Biochemist: Which surface of the target does this nanobody cover? The target is a RelE family toxin from a type II toxin-antitoxin system of an uncultured Campylobacter species.

Its sequence is: MRWRTEYNEQVLKELARLDKVDAKMILSSIQEFADRFSPEYEKSLMASGKIKKLKSKRNLYRLRFRVFRVIYCKENEQLKILVIRIGHRKDVYENL

The starting nanobody is: EVQLVESGGGLVQAGGSLRLSCVASGITSLSPNMAWYRQPPGNERDWVATILGPVTVYADSVKGRFTVSRDNAKNTLYLQMNSLEPEDTATYYCWDYRRKIWGQGTLVTVSS

Backbone model:
Amino acid sequence: MRWRTEYNEQVLKELARLDKVDAKMILSSIQEFADRFSPEYEKSLMASGKIKKLKSKRNLYRLRFRVFRVIYCKENEQLKILVIRIGHRKDVYENL
Amino acid sequence: EVQLVESGGGLVQAGGSLRLSCVASGITSLSPNMAWYRQPPGNERDWVATILGPVTVYADSVKGRFTVSRDNAKNTLYLQMNSLEPEDTATYYCWDYRRKIWGQGTLVTVSS
Repeated sequence: MRWRTEYNEQVLKELARLDKVDAKMILSSIQEFADRFSPEYEKSLMASGKIKKLKSKRNLYRLRFRVFRVIYCKENEQLKILVIRIGHRKDVYENL
Repeated sequence: EVQLVESGGGLVQAGGSLRLSCVASGITSLSPNMAWYRQPPGNERDWVATILGPVTVYADSVKGRFTVSRDNAKNTLYLQMNSLEPEDTATYYCWDYRRKIWGQGTLVTVSS
């Protein structure tokens, strides 16, 4: 099953403000993750620590890439990208 | 009502080229954030490419062969497909990220 990506409007605005190289790298990384996505793949990334389920009222997950993180949720076979943060900031997603 | 209409599909021999169009109607401007997907016969829709403002990214399987462009005056998104292979046979759809709508699709058949 191929999961489609959906982007929160704020994420799209943030990507549009980044320089072209960074935006391309981030977007490519997210789409590659989505292309490989399965419950089994997600589970393996949780075991390795690259994905963590966040404590929230929603089922939110944080995925770490080399130079940025995303917060996503899973709805109707879609990966909804809610937040993108460049670098490692633990408080980037506490205000959701 | 906003609608997306793809066109330009058809039968082409391997190695050939096609240009697909996705025309938006019912709006004054094309969304800056759109994608192309394709659905091979009997399979699920696969991501092909995304345009996000000035940035375009492609699936590995089409990188270097396909190019997305847009003409804002015509409310049209294009997919230029070169060096077509039989594996590119699919119905091609455009997708609007903001409005969450699909076009009707246009069939591309690549013969060996």

Structural biologist: It covers the target's N-terminal strand, including R4, E6 and Y7, and the adjoining helical surface, from around L12 to Q31. All three CDRs and part of the framework take part. Numbering is sequential along each chain. Every structure and binding effect here is inferred by computation, not observed.

Biochemist: What happens in the first round, with V57→I/Y97→L/K100→H in the nanobody?

Structural biologist: Predicted binding is much weaker, so the starting design remains the parent, the best design so far. In the parent, V57 in CDR2 rests on target K24, L27 and S28, while in CDR3, Y97 meets target Y7 and K100 forms a salt bridge with target E6. The variant has no reliable placement, and no single change can be blamed.

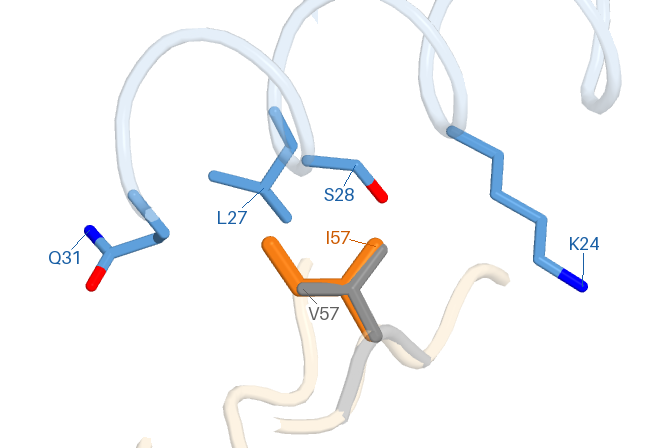
V57→I is shown near target K24, L27, S28 and Q31, with the old side chain gray, the new one orange and target residues blue. Only one of the repeated predictions is pictured each time, with dashes for its possible hydrogen bonds; some don't hold up in repeat predictions, and the text doesn't count them.

Biochemist: And P54→I/V55→T/K100→R?

Structural biologist: Predicted affinity is far lower. In the parent's CDR2, P54 grazes target K20, and V55 lies against target K20, A23 and K24. Threonine adds polarity at that packing site, while arginine keeps position 100 positive, but the complex is too uncertain to separate the effects.

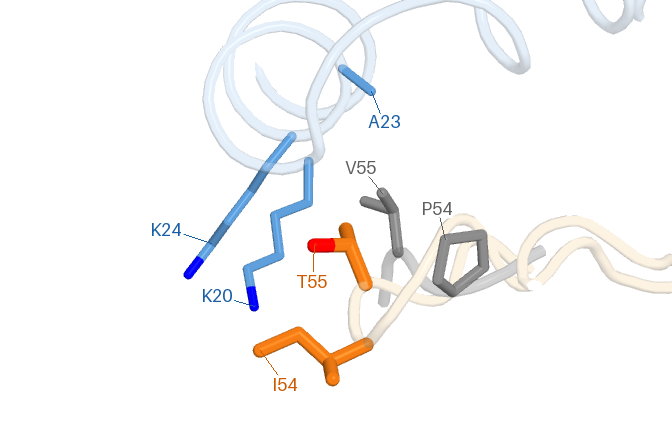
V55→T and P54→I are shown with target K20, A23 and K24.

Biochemist: What about V55→I alone?

Structural biologist: Predicted binding is reduced. Isoleucine still reaches target A23 and K24 but loses K20, suggesting that the smaller valine fits this stretch of helix better.

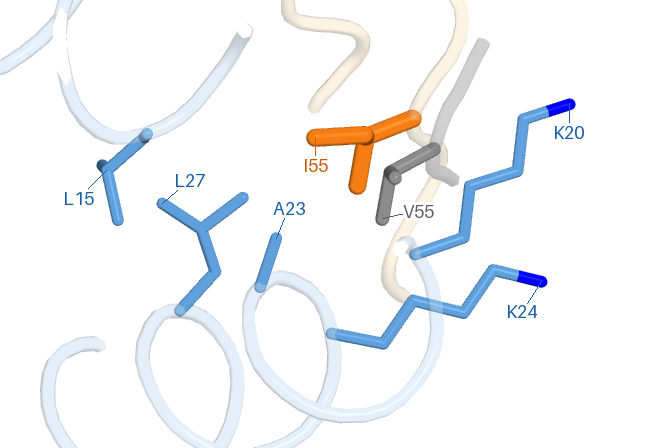
V55→I appears beside target K20, A23, K24 and L27.

Biochemist: How does R98→I in CDR3 fare?

Structural biologist: It is predicted to bind far more weakly, with no dependable arrangement on the target. R98 only brushes target E9, so packing hardly explains this. A positive charge near that glutamate may matter.

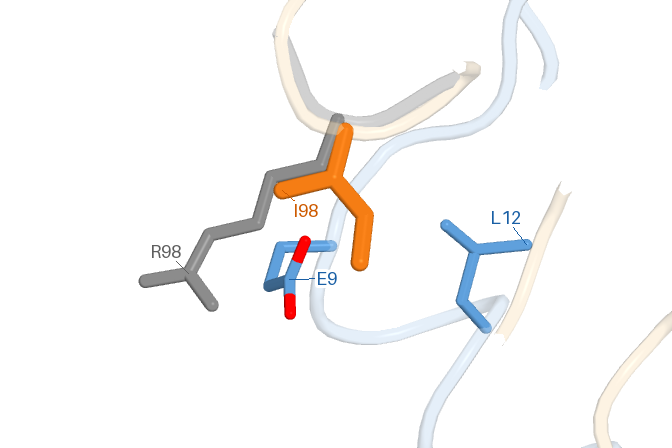
R98→I is drawn with target E9 and L12.

Biochemist: And its neighbour, Y97→R?

Structural biologist: That is predicted to destabilize the complex severely. The parent's tyrosine lies against target Y7, and arginine probably cannot replace that aromatic pairing, although its own contacts are unresolved.

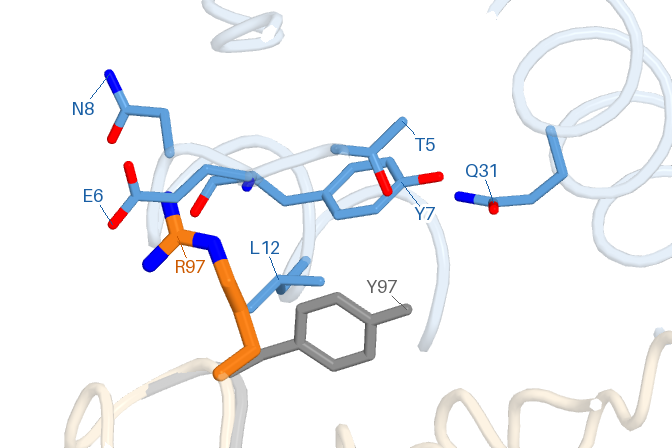
Y97→R is shown among target E6, Y7, N8 and L12.

Biochemist: What does T50→G do in CDR2?

Structural biologist: Predicted binding is greatly reduced. T50 touches target L27. Glycine removes that side chain and may loosen the backbone, but there is no trustworthy structure to confirm it.

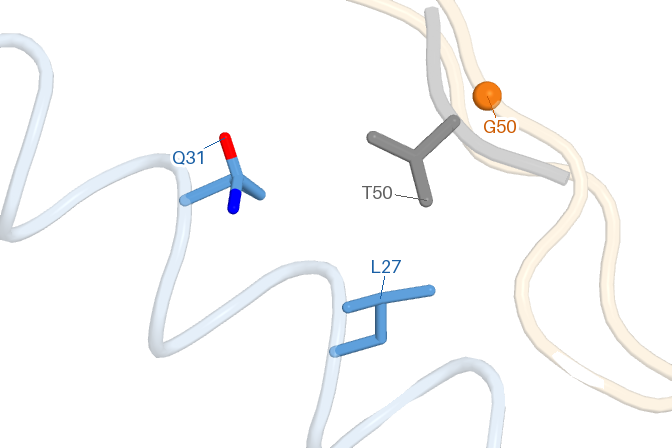
T50→G appears with target L27 and Q31.

Biochemist: And the combination T50→A/V55→W/K100→H?

Structural biologist: Predicted affinity is much lower, and the binding geometry is uncertain. The changes trim a side chain facing target L27, add a bulky ring beside target A23 and replace the lysine paired with target E6. Any of them could contribute.

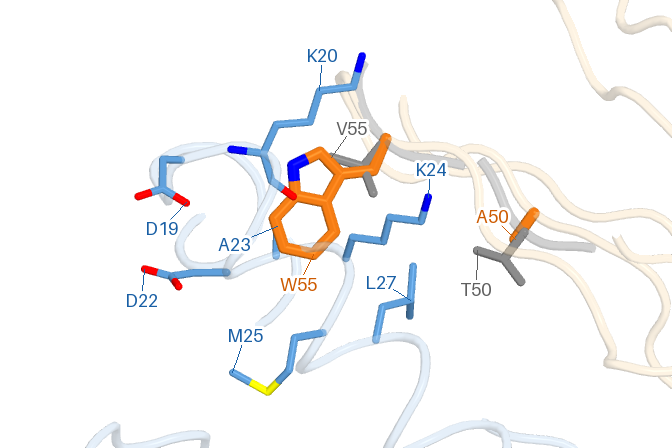
V55→W and T50→A are drawn near target K20, A23, K24 and L27.

Biochemist: What comes of T50→P/T56→V/R98→E?

Structural biologist: This variant is predicted to bind much more weakly. Proline may distort the strand at position 50, valine removes a hydroxyl where T56 skims target K24, and glutamate could repel target E9. Without a credible placement, these remain possibilities.

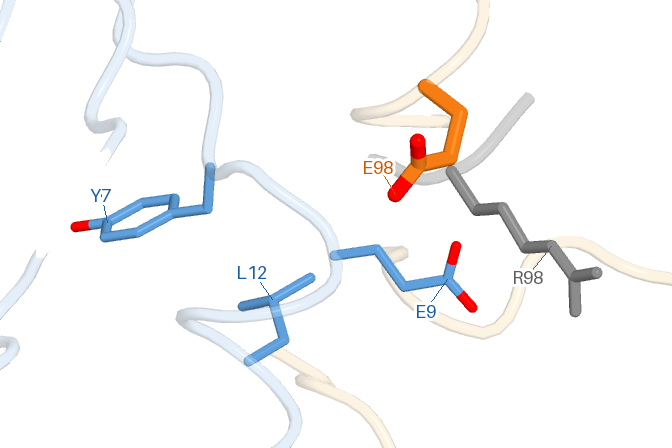
R98→E is shown with target Y7, E9 and L12.

Biochemist: How about W95→Q, at the base of CDR3?

Structural biologist: Predicted binding is far weaker. W95 lies against target R4, and a broad indole ring suits arginine's flat, charged group. Glutamine presumably offers too little of that surface, though the variant cannot be positioned reliably.

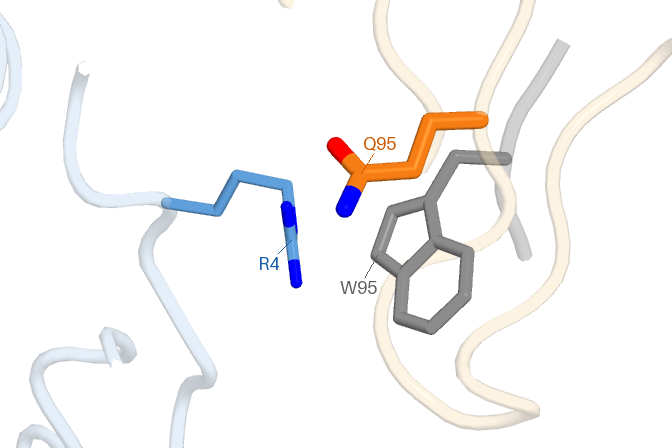
W95→Q appears beside target R4.

Biochemist: What does the round with T50→I give?

Structural biologist: Much lower predicted affinity, with no settled binding mode. Isoleucine might seem suited to target L27, but both it and glycine do poorly. Threonine's size, its hydroxyl or both may be needed.

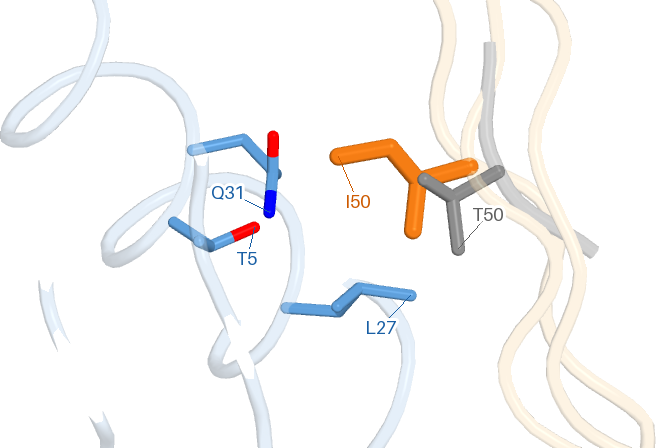
T50→I is drawn with target T5, L27 and Q31.

Biochemist: And V57→S?

Structural biologist: Predicted binding is weaker. The nanobody sits differently: position 57 leaves target K24, L27 and S28, instead hydrogen bonding to the backbone of target Y7 and touching target L12. Valine's nonpolar surface may help hold the original orientation.

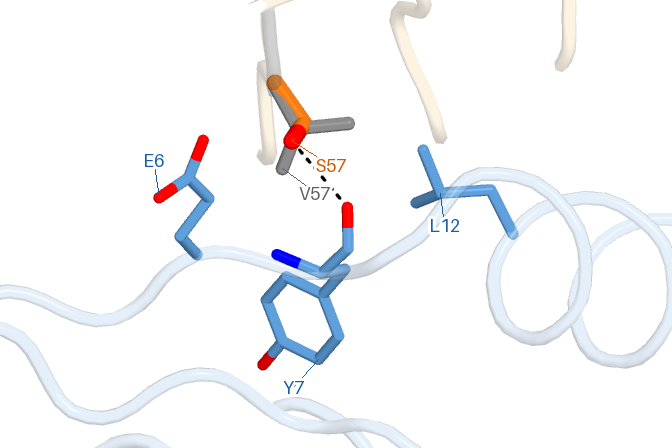
V57→S is shown with target E6, Y7 and L12.

Biochemist: What happens with P32→L/G53→K/P54→E, across CDR1 and CDR2?

Structural biologist: Predicted binding is improved, and this becomes the parent. Where proline only grazed target K20, E54 lies against it and forms a salt bridge. K53 gains a glancing contact with target A16, while position 32 still has no consistent partner. Elsewhere, nanobody K100 is no longer close to the like charge of target K80. The new charge pair is a plausible cause, but no change is tested alone.

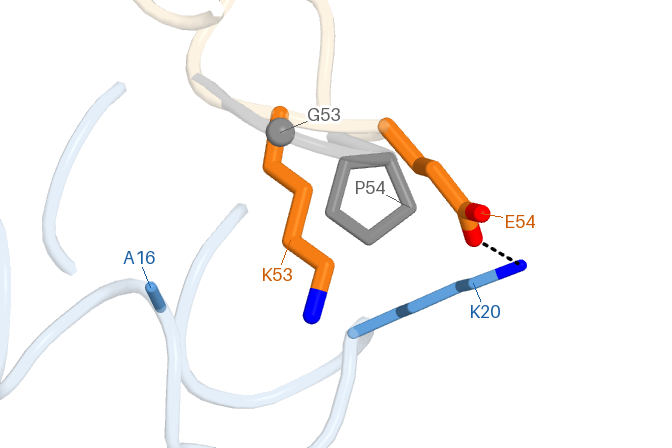
P54→E and G53→K appear with target A16 and K20.

Biochemist: On that parent, what does N33→A in CDR1 do?

Structural biologist: It is predicted to bind far more tightly, and it is carried forward with the previous changes. Both side chains touch target L12, so the contact partner alone doesn't explain the gain. A methyl group probably suits leucine better than a polar amide, and it may let the surfaces settle closer. In this new parent, nanobody L52 meets target L15, A16 and L27, compared with L12 and L27 at the start.

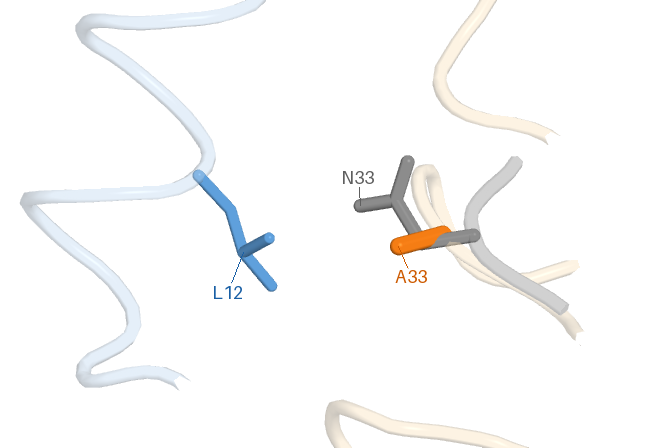
N33→A is drawn beside target L12.

Biochemist: How does L32→Y/V55→Y/V57→W compare?

Structural biologist: Predicted binding is sharply reduced. In the parent, L32 lightly touches target L12 and A16, and the valines lie along the target helix from K20 to L27. Large aromatic rings may crowd this surface, though their placement is unresolved.

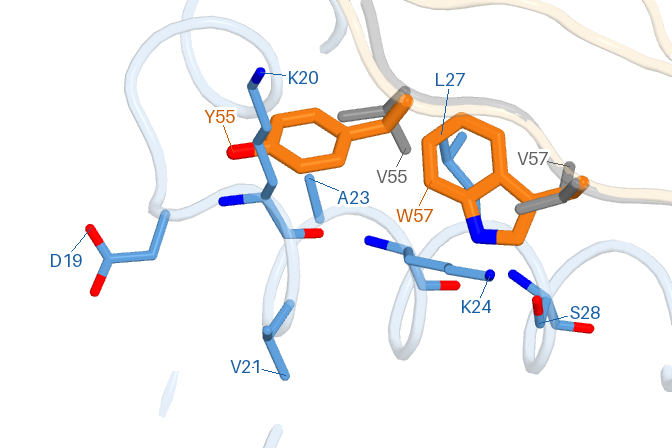
V55→Y and V57→W are shown near target K20, A23, K24 and L27.

Biochemist: And L52→R/R98→E/K100→Y?

Structural biologist: Together they are predicted to destabilize the complex greatly. The nanobody shifts, giving up L52's hydrophobic patch, R98's contact with target E9 and K100's bridge to target E6. Instead, R52 hydrogen bonds to the backbone of target S48, E98 pairs with target K50 and R64, and Y100 meets target K50 and R66. Those new contacts apparently do not compensate.

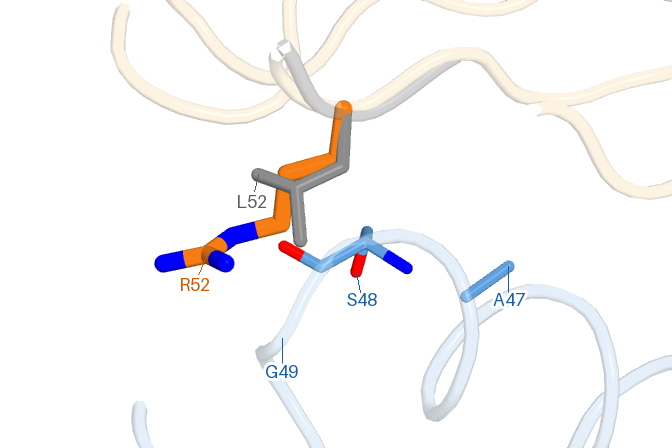
L52→R appears with target A47, S48 and G49.

Biochemist: What about L32→Y/L52→R/Y97→L?

Structural biologist: Predicted affinity is far lower, and no convincing complex emerges. Arginine would bring charge against target L15, A16 and L27, leucine removes the aromatic partner of target Y7, and tyrosine adds bulk near target L12. Their separate effects are unknown.

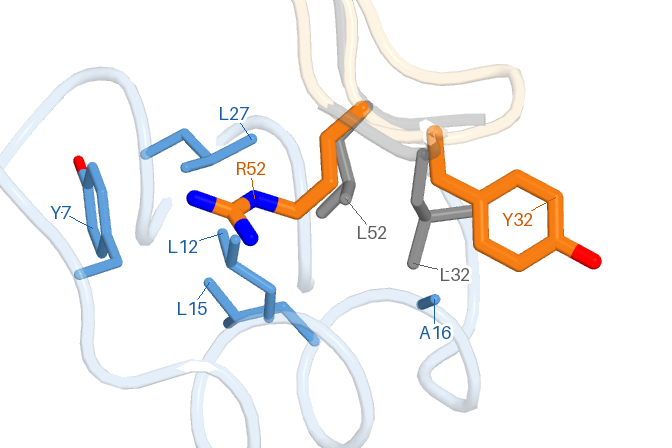
L52→R and L32→Y are drawn with target L12, L15, A16 and L27.

Biochemist: And W95→Q on the current parent?

Structural biologist: Predicted binding is reduced, though less severely than on the starting design. Here W95 only skims target E6, and glutamine finds no lasting partner. That faint contact explains little, so tryptophan may also support the surrounding nanobody surface.

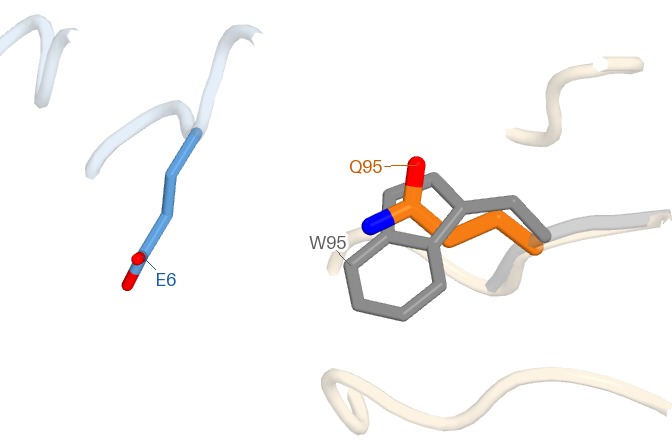
W95→Q is shown beside target E6.

Biochemist: Which design comes out best?

Structural biologist: The one carrying P32→L/N33→A/G53→K/P54→E. Its predicted binding is much stronger than the starting design's, and its interface is modelled with confidence.

Its sequence is: EVQLVESGGGLVQAGGSLRLSCVASGITSLSLAMAWYRQPPGNERDWVATILKEVTVYADSVKGRFTVSRDNAKNTLYLQMNSLEPEDTATYYCWDYRRKIWGQGTLVTVSS

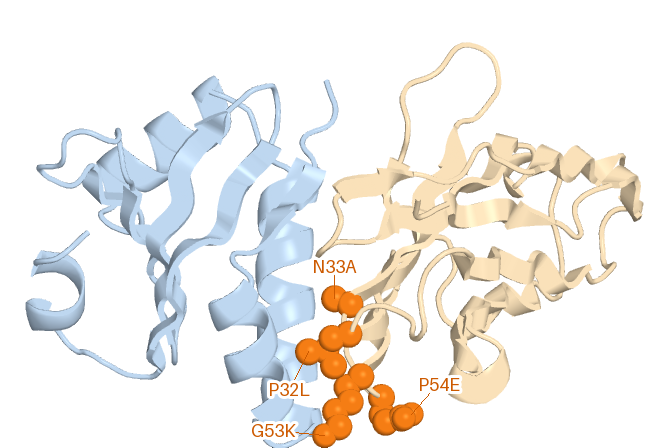
The whole final complex is shown with the target pale blue, the nanobody pale orange and side chains that differ from the start as orange spheres.

Biochemist: So what does this target want from a binder?

Structural biologist: Against its helices, the predictions favor compact, mostly nonpolar side chains. The clearest case is nanobody A33 on target L12. Alongside it are L52 on target L15, A16 and L27, and V55 and V57 along target K20 to L27. Glutamate at 54 suits target K20, though it arrives together with L32 and K53, and the final model keeps the contact without the salt bridge.

Around the target's strand, they favor aromatic rings and complementary charges: Y97 on target Y7, K100 on target E6 and R98 by target E9. The framework adds Y37 and W102 on target R4, E44 and D46 at target R2, and W47 on target Q31, all untested by changes.

They also favor keeping nanobody T50 and W95, despite little direct contact in the final model. Avoid enlarging V55, putting serine at 57, or removing the ring at 97 or the positive charge at 98. Charge at 52, bulk at 57 and replacements for K100 also look unfavorable, but that evidence comes only from combined changes.